# Tuning a minibinder against a phage tail assembly chaperone

A phenylalanine juts from a helix of our target, a phage tail assembly chaperone, and side chains from both helices of a 71-residue minibinder gather around its ring. Beyond it, the site spreads over neighboring helices and loops rich in polar and charged residues.

The target sequence: MNLNELRAAGGFIESALVRKEITWTRVPAGRKKAVSDTFQVFVRRNSFGAVERLFSAEGDQQSRNARYLAECIRLGETGEESLTYEQAYDLDPALGFLLLQAVGEVNRVEDAEKN

The starting binder: SEAALRRRVQDLIFEINVLIQQRFPEKKTKSKAYKQMEKAYAKAENSEDKIKGLEELLAELERIAAAIEAQ

Folding the sequences together gives this model.
């Protein structure tokens, strides 16, 4: 196994995006009836170093969840748009938790003991 | 302090996200757990007493984490 073989086998997390479907239900301000939208988002897979940075961001004044979403969530038809930290911080809470779930599903944190 | 409580809440939400993905294989079970956090978070955001709201949110998040750990 050499570097070219490792790269061809998918050993590096460089630009892979995973498409996820989101259904966001909310009650708009001044309304009593819920509205649901179903749309696609894209999730960037975390590299080894990106994961280490997220878990070791002590002393950082930023929300770790907002940083996580800003780094991993992509929008647009092909995932060409990213969120700023401030946009992620200002997300509707229901949408924020749906996006956290989507990122967690793609980045396979379910087997932390196999890290 | 409020800043310290906000930090503890955010860290615990991040930890619970990890626990959900670690312990629950089914999407429906995961969605229920995320919904519990969303509901608790919204209650805290609507609280007029921010310190009390954050303390109650933290207690609820600790309860959610303990329930997942017991799985």
């Amino acid at each position: 196994m050499n570097l070219n073989e490792l790269r061809a086998a998918g050993g590096f997390i460089e630009s892979a995006l995973v498409r996820k479907e989101i259904t966001w239900t909310r009650v708009p301000a001044g309304r009593k009836k819920a509205v649901s939208d179903t749309f696609q988002v894209f999730v960037r897979r975390n590299s080894f170093g990106a994961v280490e940075r997220l878990f070791s961001a002590e002393g950082d004044q930023q929300s770790r969840n907002a940083r996580y979403l800003a780094e991993c969530i992509r929008l647009g038809e092909t995932g060409e748009e990213s969120l700023t930290y401030e946009q992620a911080y200002d997300l509707d809470p229901a949408l924020g938790f749906l996006l956290l779930q989507a990122v967690g599903e793609v980045n396979r944190v379910e087997d932390a003991e196999k890290n | 302090s409020e800043a310290a409580l906000r930090r503890r809440v955010q860290d615990l939400i991040f930890e619970i996200n990890v626990l959900i993905q670690q312990r629950f294989p089914e999407k429906k079970t995961k969605s229920k757990a995320y919904k519990q956090m969303e509901k608790a978070y919204a209650k805290a955001e609507n609280s007029e007493d921010k310190i009390k709201g954050l303390e109650e949110l933290l207690a609820e998040l600790e309860r959610i984490a303990a329930a997942i750990e017991a799985q």

Every structure here, and every verdict on whether a mutation helps or hurts binding, is computed rather than measured. Each trial mutates the running best, which at first is the starting binder.

Trial 1. The R7L/F14E/K30G variant's predicted binding underperforms the running best. In the starting binder, Arg7 hydrogen-bonds to the backbone of target Asp60, Phe14 nestles among target Phe55, Arg64, Asn65 and Tyr68, and Lys30 only grazes the site. The variant cannot be placed reliably on the target. Putting a charge where the ring sat is a plausible cost, but the mutations are not tested separately.

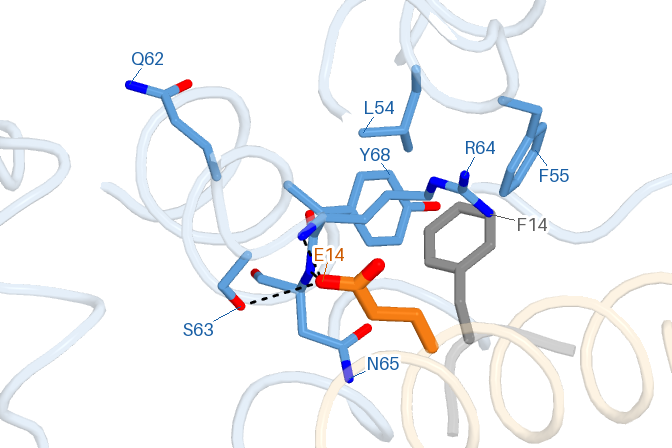
F14E is shown near target Phe55, Arg64, Asn65 and Tyr68, with the old side chain gray, the new one orange and the target's residues blue. Here and below, any dashes link polar atoms that lie close in one sampled model; a bond that most other predictions lack is treated as absent in the text.

Trial 2. The modelled interaction between the target and the F14I variant suffers. Again, no dependable bound structure emerges. Isoleucine keeps this first-helix position hydrophobic, so the result suggests that the size and flat shape of phenylalanine matter too.

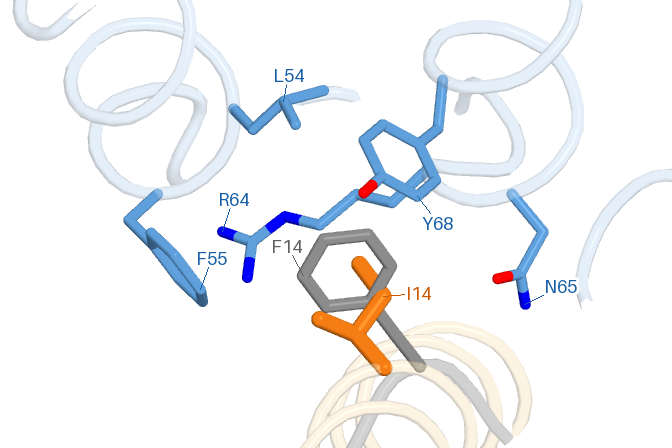
F14I is shown with target Leu54, Phe55, Arg64, Asn65 and Tyr68.

Trial 3. In the D11E/V18W/Q22R variant, the binder's predicted hold on the target is about unchanged. Along the first helix, Trp18 reaches target Val51, Phe55 and Tyr68, where valine had no lasting contact, and Arg22 rests on target Val109, which glutamine only brushed. Glu11, however, gives up aspartate's salt bridge to target Arg64. Gains and losses may cancel, and the mutations are not kept.

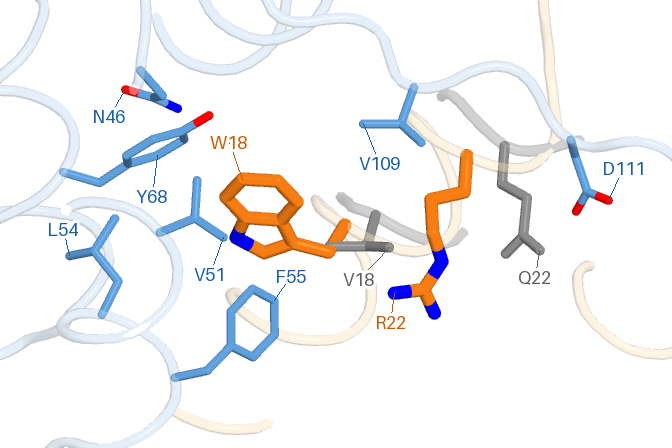
V18W and Q22R are shown with target Val51, Phe55, Tyr68, Val109 and Asp111.

Trial 4. Against the target, R23S is predicted to make for an essentially unchanged binder. Neither arginine nor serine makes sustained contact from this first-helix position, which probably explains the indifference. Arg23 stays.

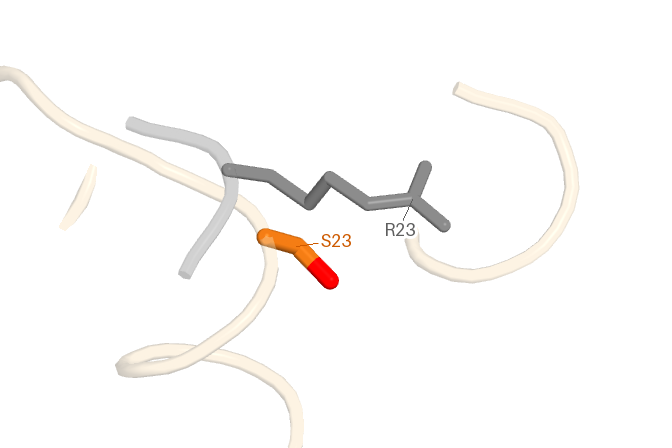
R23S is shown with no target residue near enough to draw.

Trial 5. R7K, applied to this binder, yields a far tighter predicted binder. Arg7 hydrogen-bonds to the backbone of target Asp60, whereas Lys7 lies against that residue and bonds to the backbones of target Gly59, Asp60 and Gln62. Its compact ammonium tip may fit the cluster of carbonyl oxygens better than arginine's broad, flat end, despite the like charge of nearby target Arg64. R7K joins the running best.

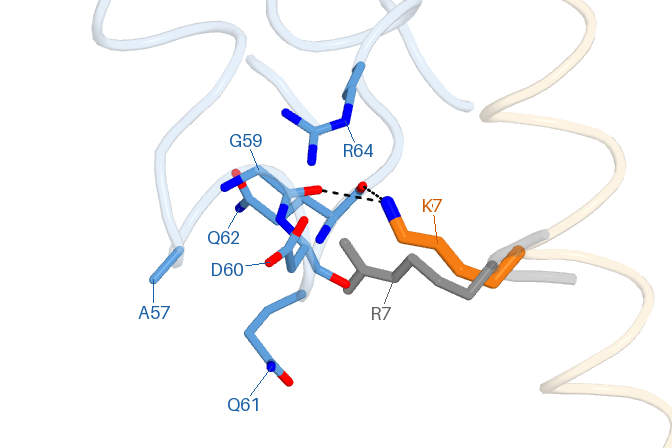
R7K is shown with target Gly59, Asp60, Gln62 and Arg64.

Trial 6. The Q10N variant's computed binding parallels the running best. On the first helix, Gln10 leans on target Ser63, hydrogen-bonds to target Tyr89 and uses its backbone to bond to target Asn65. The shorter Asn10 trades the Tyr89 bond for bonds to the target's Ser63 and the backbone of Arg64 and Asn65, while binder Lys7 stops resting on target Asp60. The exchange appears even, and it is not adopted.

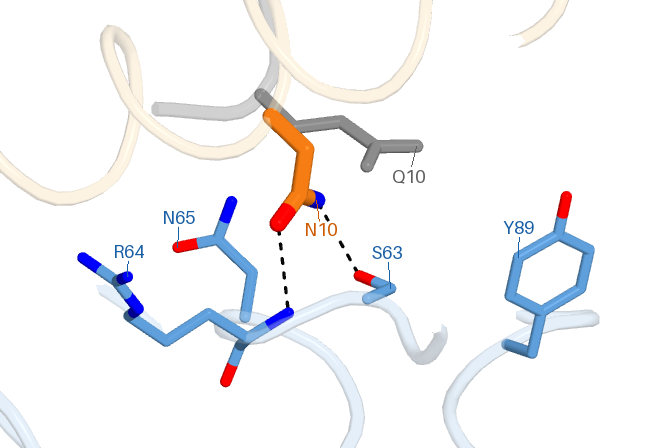
Q10N is shown with target Ser63, Arg64, Asn65 and Tyr89.

Trial 7. The predicted interaction between the target and the M37L variant suffers. Methionine and leucine both sit against target Phe97 from the binder's second helix, so the contacts do not explain the drop. Perhaps the flexible, unbranched methionine molds to the ring better.

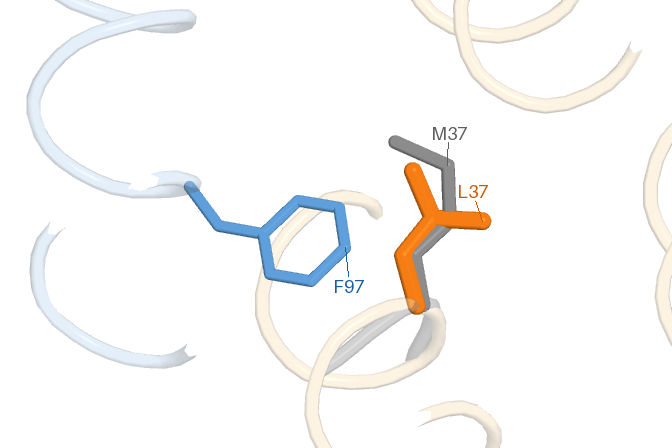
M37L is shown beside target Phe97.

Trial 8. In the Q10D variant, the binder's modelled hold on the target is stronger. Asp10 drops glutamine's bond to target Tyr89 and hydrogen-bonds to the target's Ser63, Asn65 and Arg64 backbone. Asparagine, of similar size, brought no gain, so the negative charge is the likely difference: a carboxylate is a good hydrogen-bond acceptor and complements the nearby arginine. Q10D is carried forward with R7K.

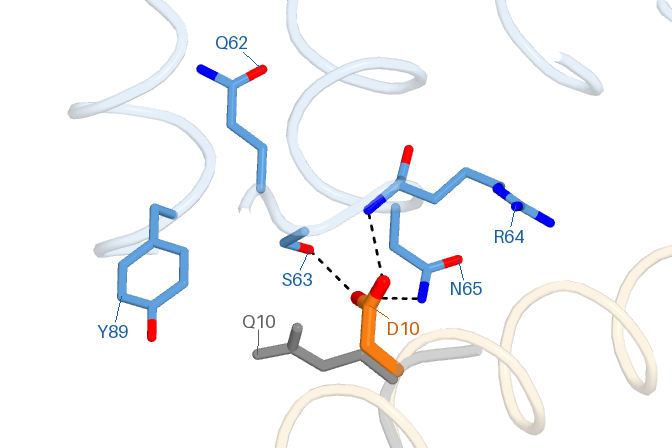
Q10D is shown with target Ser63, Arg64, Asn65 and Tyr89.

Trial 9. Against the target, F14I/S31R/E45T makes for a far worse predicted binder. Ile14 retains target Phe55, Arg64 and Asn65 but misses Leu54 and Tyr68, which the ring reaches. On the second helix, Arg31 forfeits serine's hydrogen bond to target Gln101, and Thr45 loses a faint touch on target Pro93. F14I was harmful alone and probably contributes, though the shares are unknown.

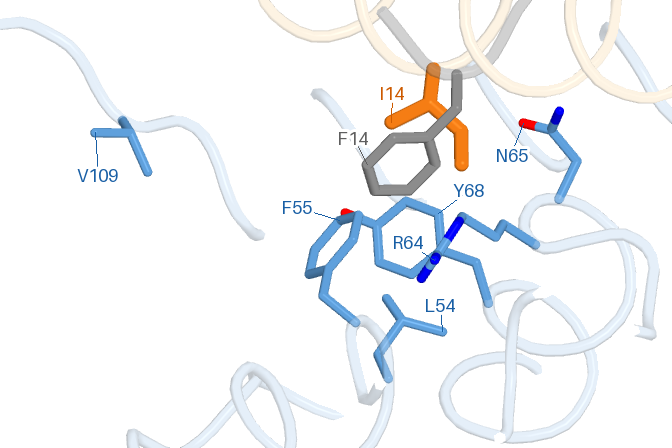
F14I is shown among target Leu54, Phe55, Arg64, Asn65 and Tyr68.

Trial 10. I13M/K27E/E45P is expected to yield a much looser binder. Met13 sits on target Phe97 as isoleucine does and adds a backbone bond to target Asn65. Reversing the charge at binder position 27 swaps one like-charged neighbor, target Lys20, for another, target Glu105. Pro45 loses the light contact with target Pro93 and may disturb the second helix. Binder Lys7 and Asp10 also lose hydrogen bonds, but no single mutation can be blamed.

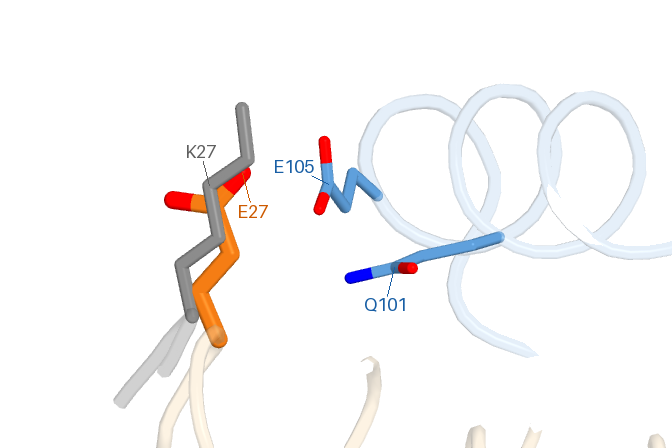
K27E is shown with target Gln101 and Glu105.

Trial 11. The D11E/Q22Y/K30R variant's predicted binding outperforms the running best. Where Gln22 rested on target Lys114, Tyr22 lies along Glu110 and Asp111 in the target's C-terminal tail, with a backbone-to-backbone hydrogen bond to Asp111. Arg30 turns lysine's glancing contact with target Glu105 into a salt bridge, though it sits near the like-charged target Arg108. Binder Phe24 and Gln71 also gain backbone hydrogen bonds to the tail. Together these seem to outweigh the salt bridge to target Arg64 lost with D11E, and all three mutations are carried forward.

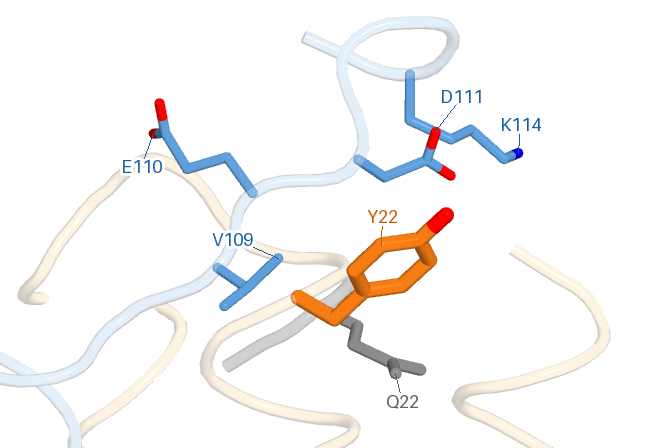
Q22Y is shown with target Val109, Glu110, Asp111 and Lys114.

Trial 12. The computed interaction between the target and the Y34L variant suffers badly. From the second helix, Tyr34 covers target Leu100 and Gln101, while leucine reaches only Gln101. Binder Gln21 also slips off target Glu105, and binder Tyr22 off target Asp111, suggesting that the large ring helps seat the wider interface.

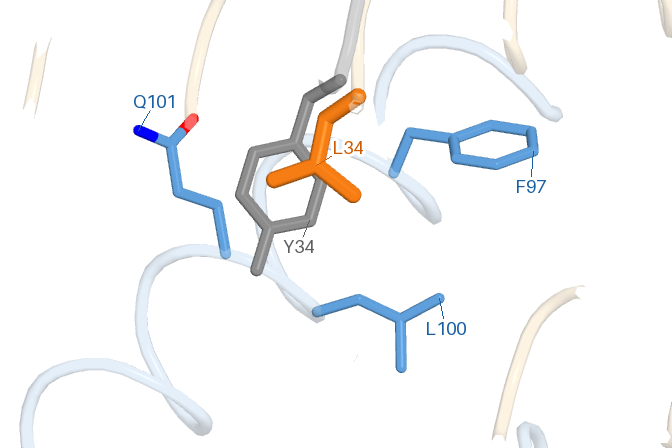
Y34L is shown with target Phe97, Leu100 and Gln101.

Trial 13. In the R30W variant, the binder's predicted hold is much weaker. Tryptophan lies against target Glu105 and Arg108 but cannot replace arginine's salt bridge to Glu105, and binder Gln21 loses its contacts with both residues. A flexible positive side chain appears to suit this charged patch better than aromatic bulk.

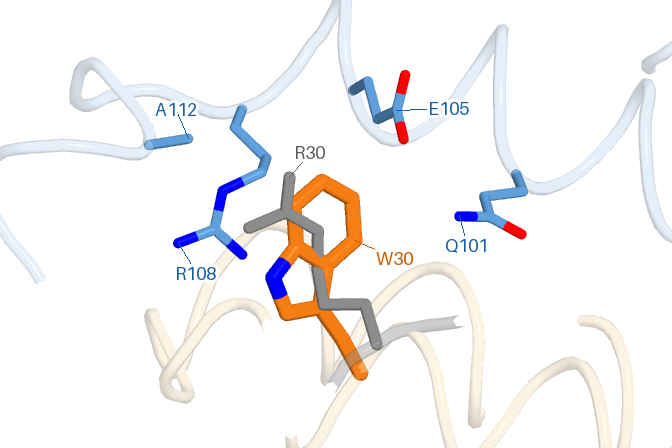
R30W is shown with target Gln101, Glu105 and Arg108.

Trial 14. Against the target, Y34N is predicted to make for a far worse binder. The small, polar asparagine merely skims target Phe97 and Gln101, giving up tyrosine's close fit on Leu100 and Gln101. Binder Gln21 and Tyr22 again lose contacts. With a hydrophobic and a polar replacement both faring poorly, tyrosine's reach and broad surface look important.

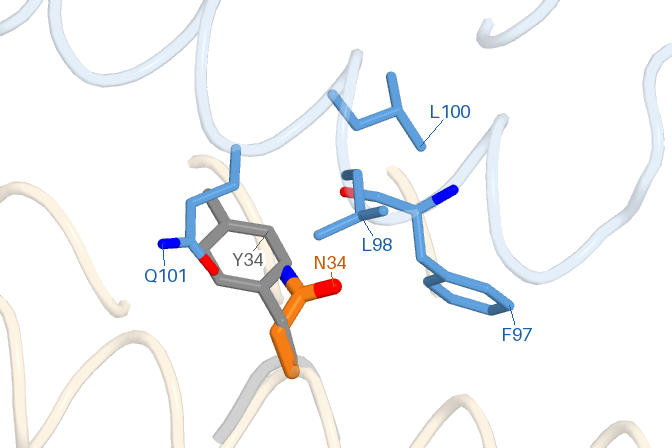
Y34N is shown with target Phe97, Leu98, Leu100 and Gln101.

Trial 15. Y22W/K27R/R30S yields a looser binder in the predictions. Trp22 stays on target Glu110 but loses tyrosine's packing and backbone bond with target Asp111. Ser30 surrenders the salt bridge to target Glu105, while Arg27, still near target Lys20, forms one of its own. The relocated bridge apparently does not make up for the combined losses.

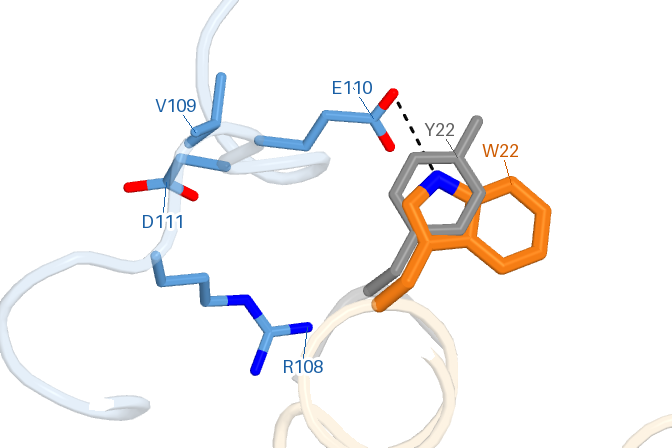
Y22W is shown with target Arg108, Val109, Glu110 and Asp111.

Trial 16. The Q21H variant's modelled binding falls far below the running best. Late in the first helix, Gln21 fits against target Gly104, Glu105 and Arg108, and its backbone hydrogen-bonds to Arg108. Histidine replaces all this with a bond to the Gly104 backbone, and binder Tyr22 lets go of target Glu110 and Asp111. The stiffer ring may be unable to support the same arrangement of the tail.

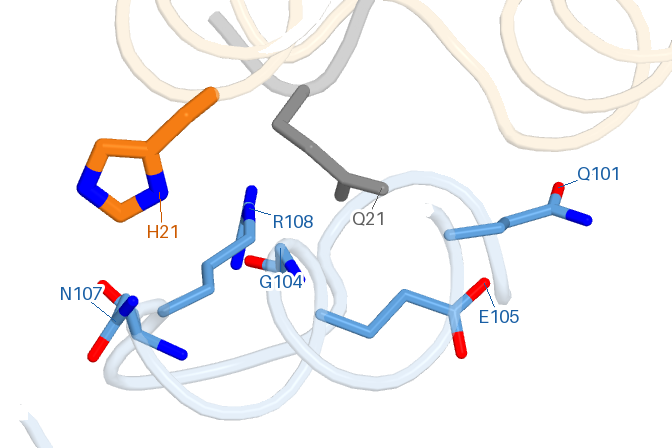
Q21H is shown with target Gly104, Glu105 and Arg108.

Trial 17. The predicted interaction between the target and the F14R variant suffers severely. Phe14 fills a pocket lined by target Leu54, Phe55, Arg64, Asn65 and Tyr68, of which arginine retains only Phe55. A positive charge is probably unwelcome in a partly hydrophobic pocket that already has an arginine in its wall.

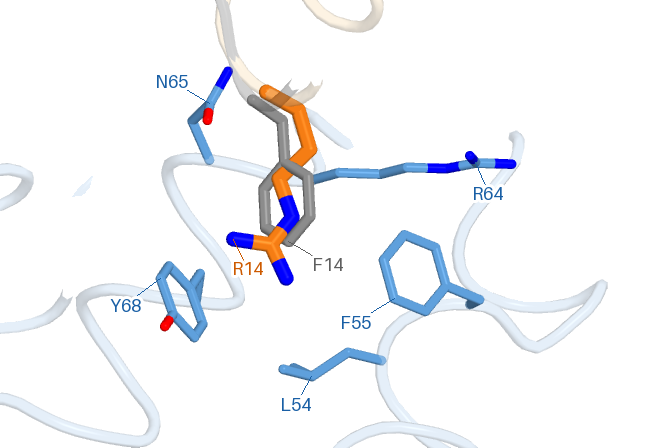
F14R is shown with target Leu54, Phe55, Arg64, Asn65 and Tyr68.

The best design overall is the one from trial 11. It carries R7K/Q10D/D11E/Q22Y/K30R, has a confidently modelled interface and is predicted to bind far better than the start.

Its sequence: SEAALRKRVDELIFEINVLIQYRFPEKKTRSKAYKQMEKAYAKAENSEDKIKGLEELLAELERIAAAIEAQ

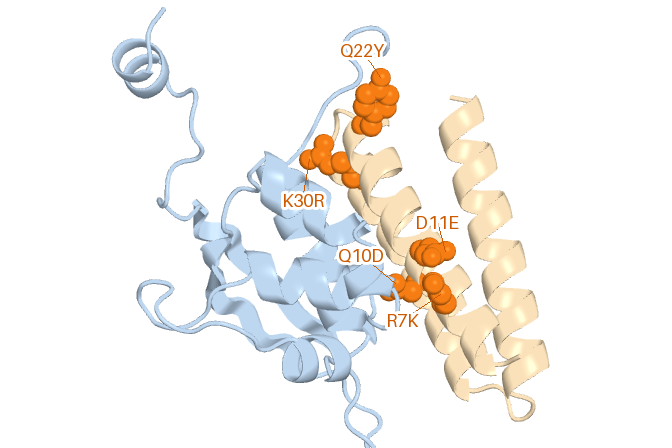
The whole final complex is shown with the target pale blue, the binder pale orange and the side chains that differ from the start as orange spheres.

So what does this target want from a binder? At the core, the predictions favor aromatic rings: Phe14 in the pocket by target Phe55 and Tyr68, and Tyr34 across target Leu100 and Gln101. They prefer methionine to leucine at position 37, which surrounds target Phe97 together with binder Ile13, Glu38 and Tyr41.

Around that core, they favor well-fitted polar side chains. Asp10 offers a short, negative hydrogen-bond acceptor to the target's Ser63 to Asn65 stretch. Lysine beats arginine at position 7, although its loop contacts are not among the main ones in the final model. Near the target's tail, the preference is for a flexible Gln21 and a positive Arg30 facing target Glu105, along with Tyr22, whose own contribution is never isolated.

The predictions argue against shrinking Phe14 or Tyr34, placing either charge at position 14, and putting rings in place of Gln21 or Arg30. Extra contacts do not always improve predicted binding, so judge each mutation also by what its neighbors lose.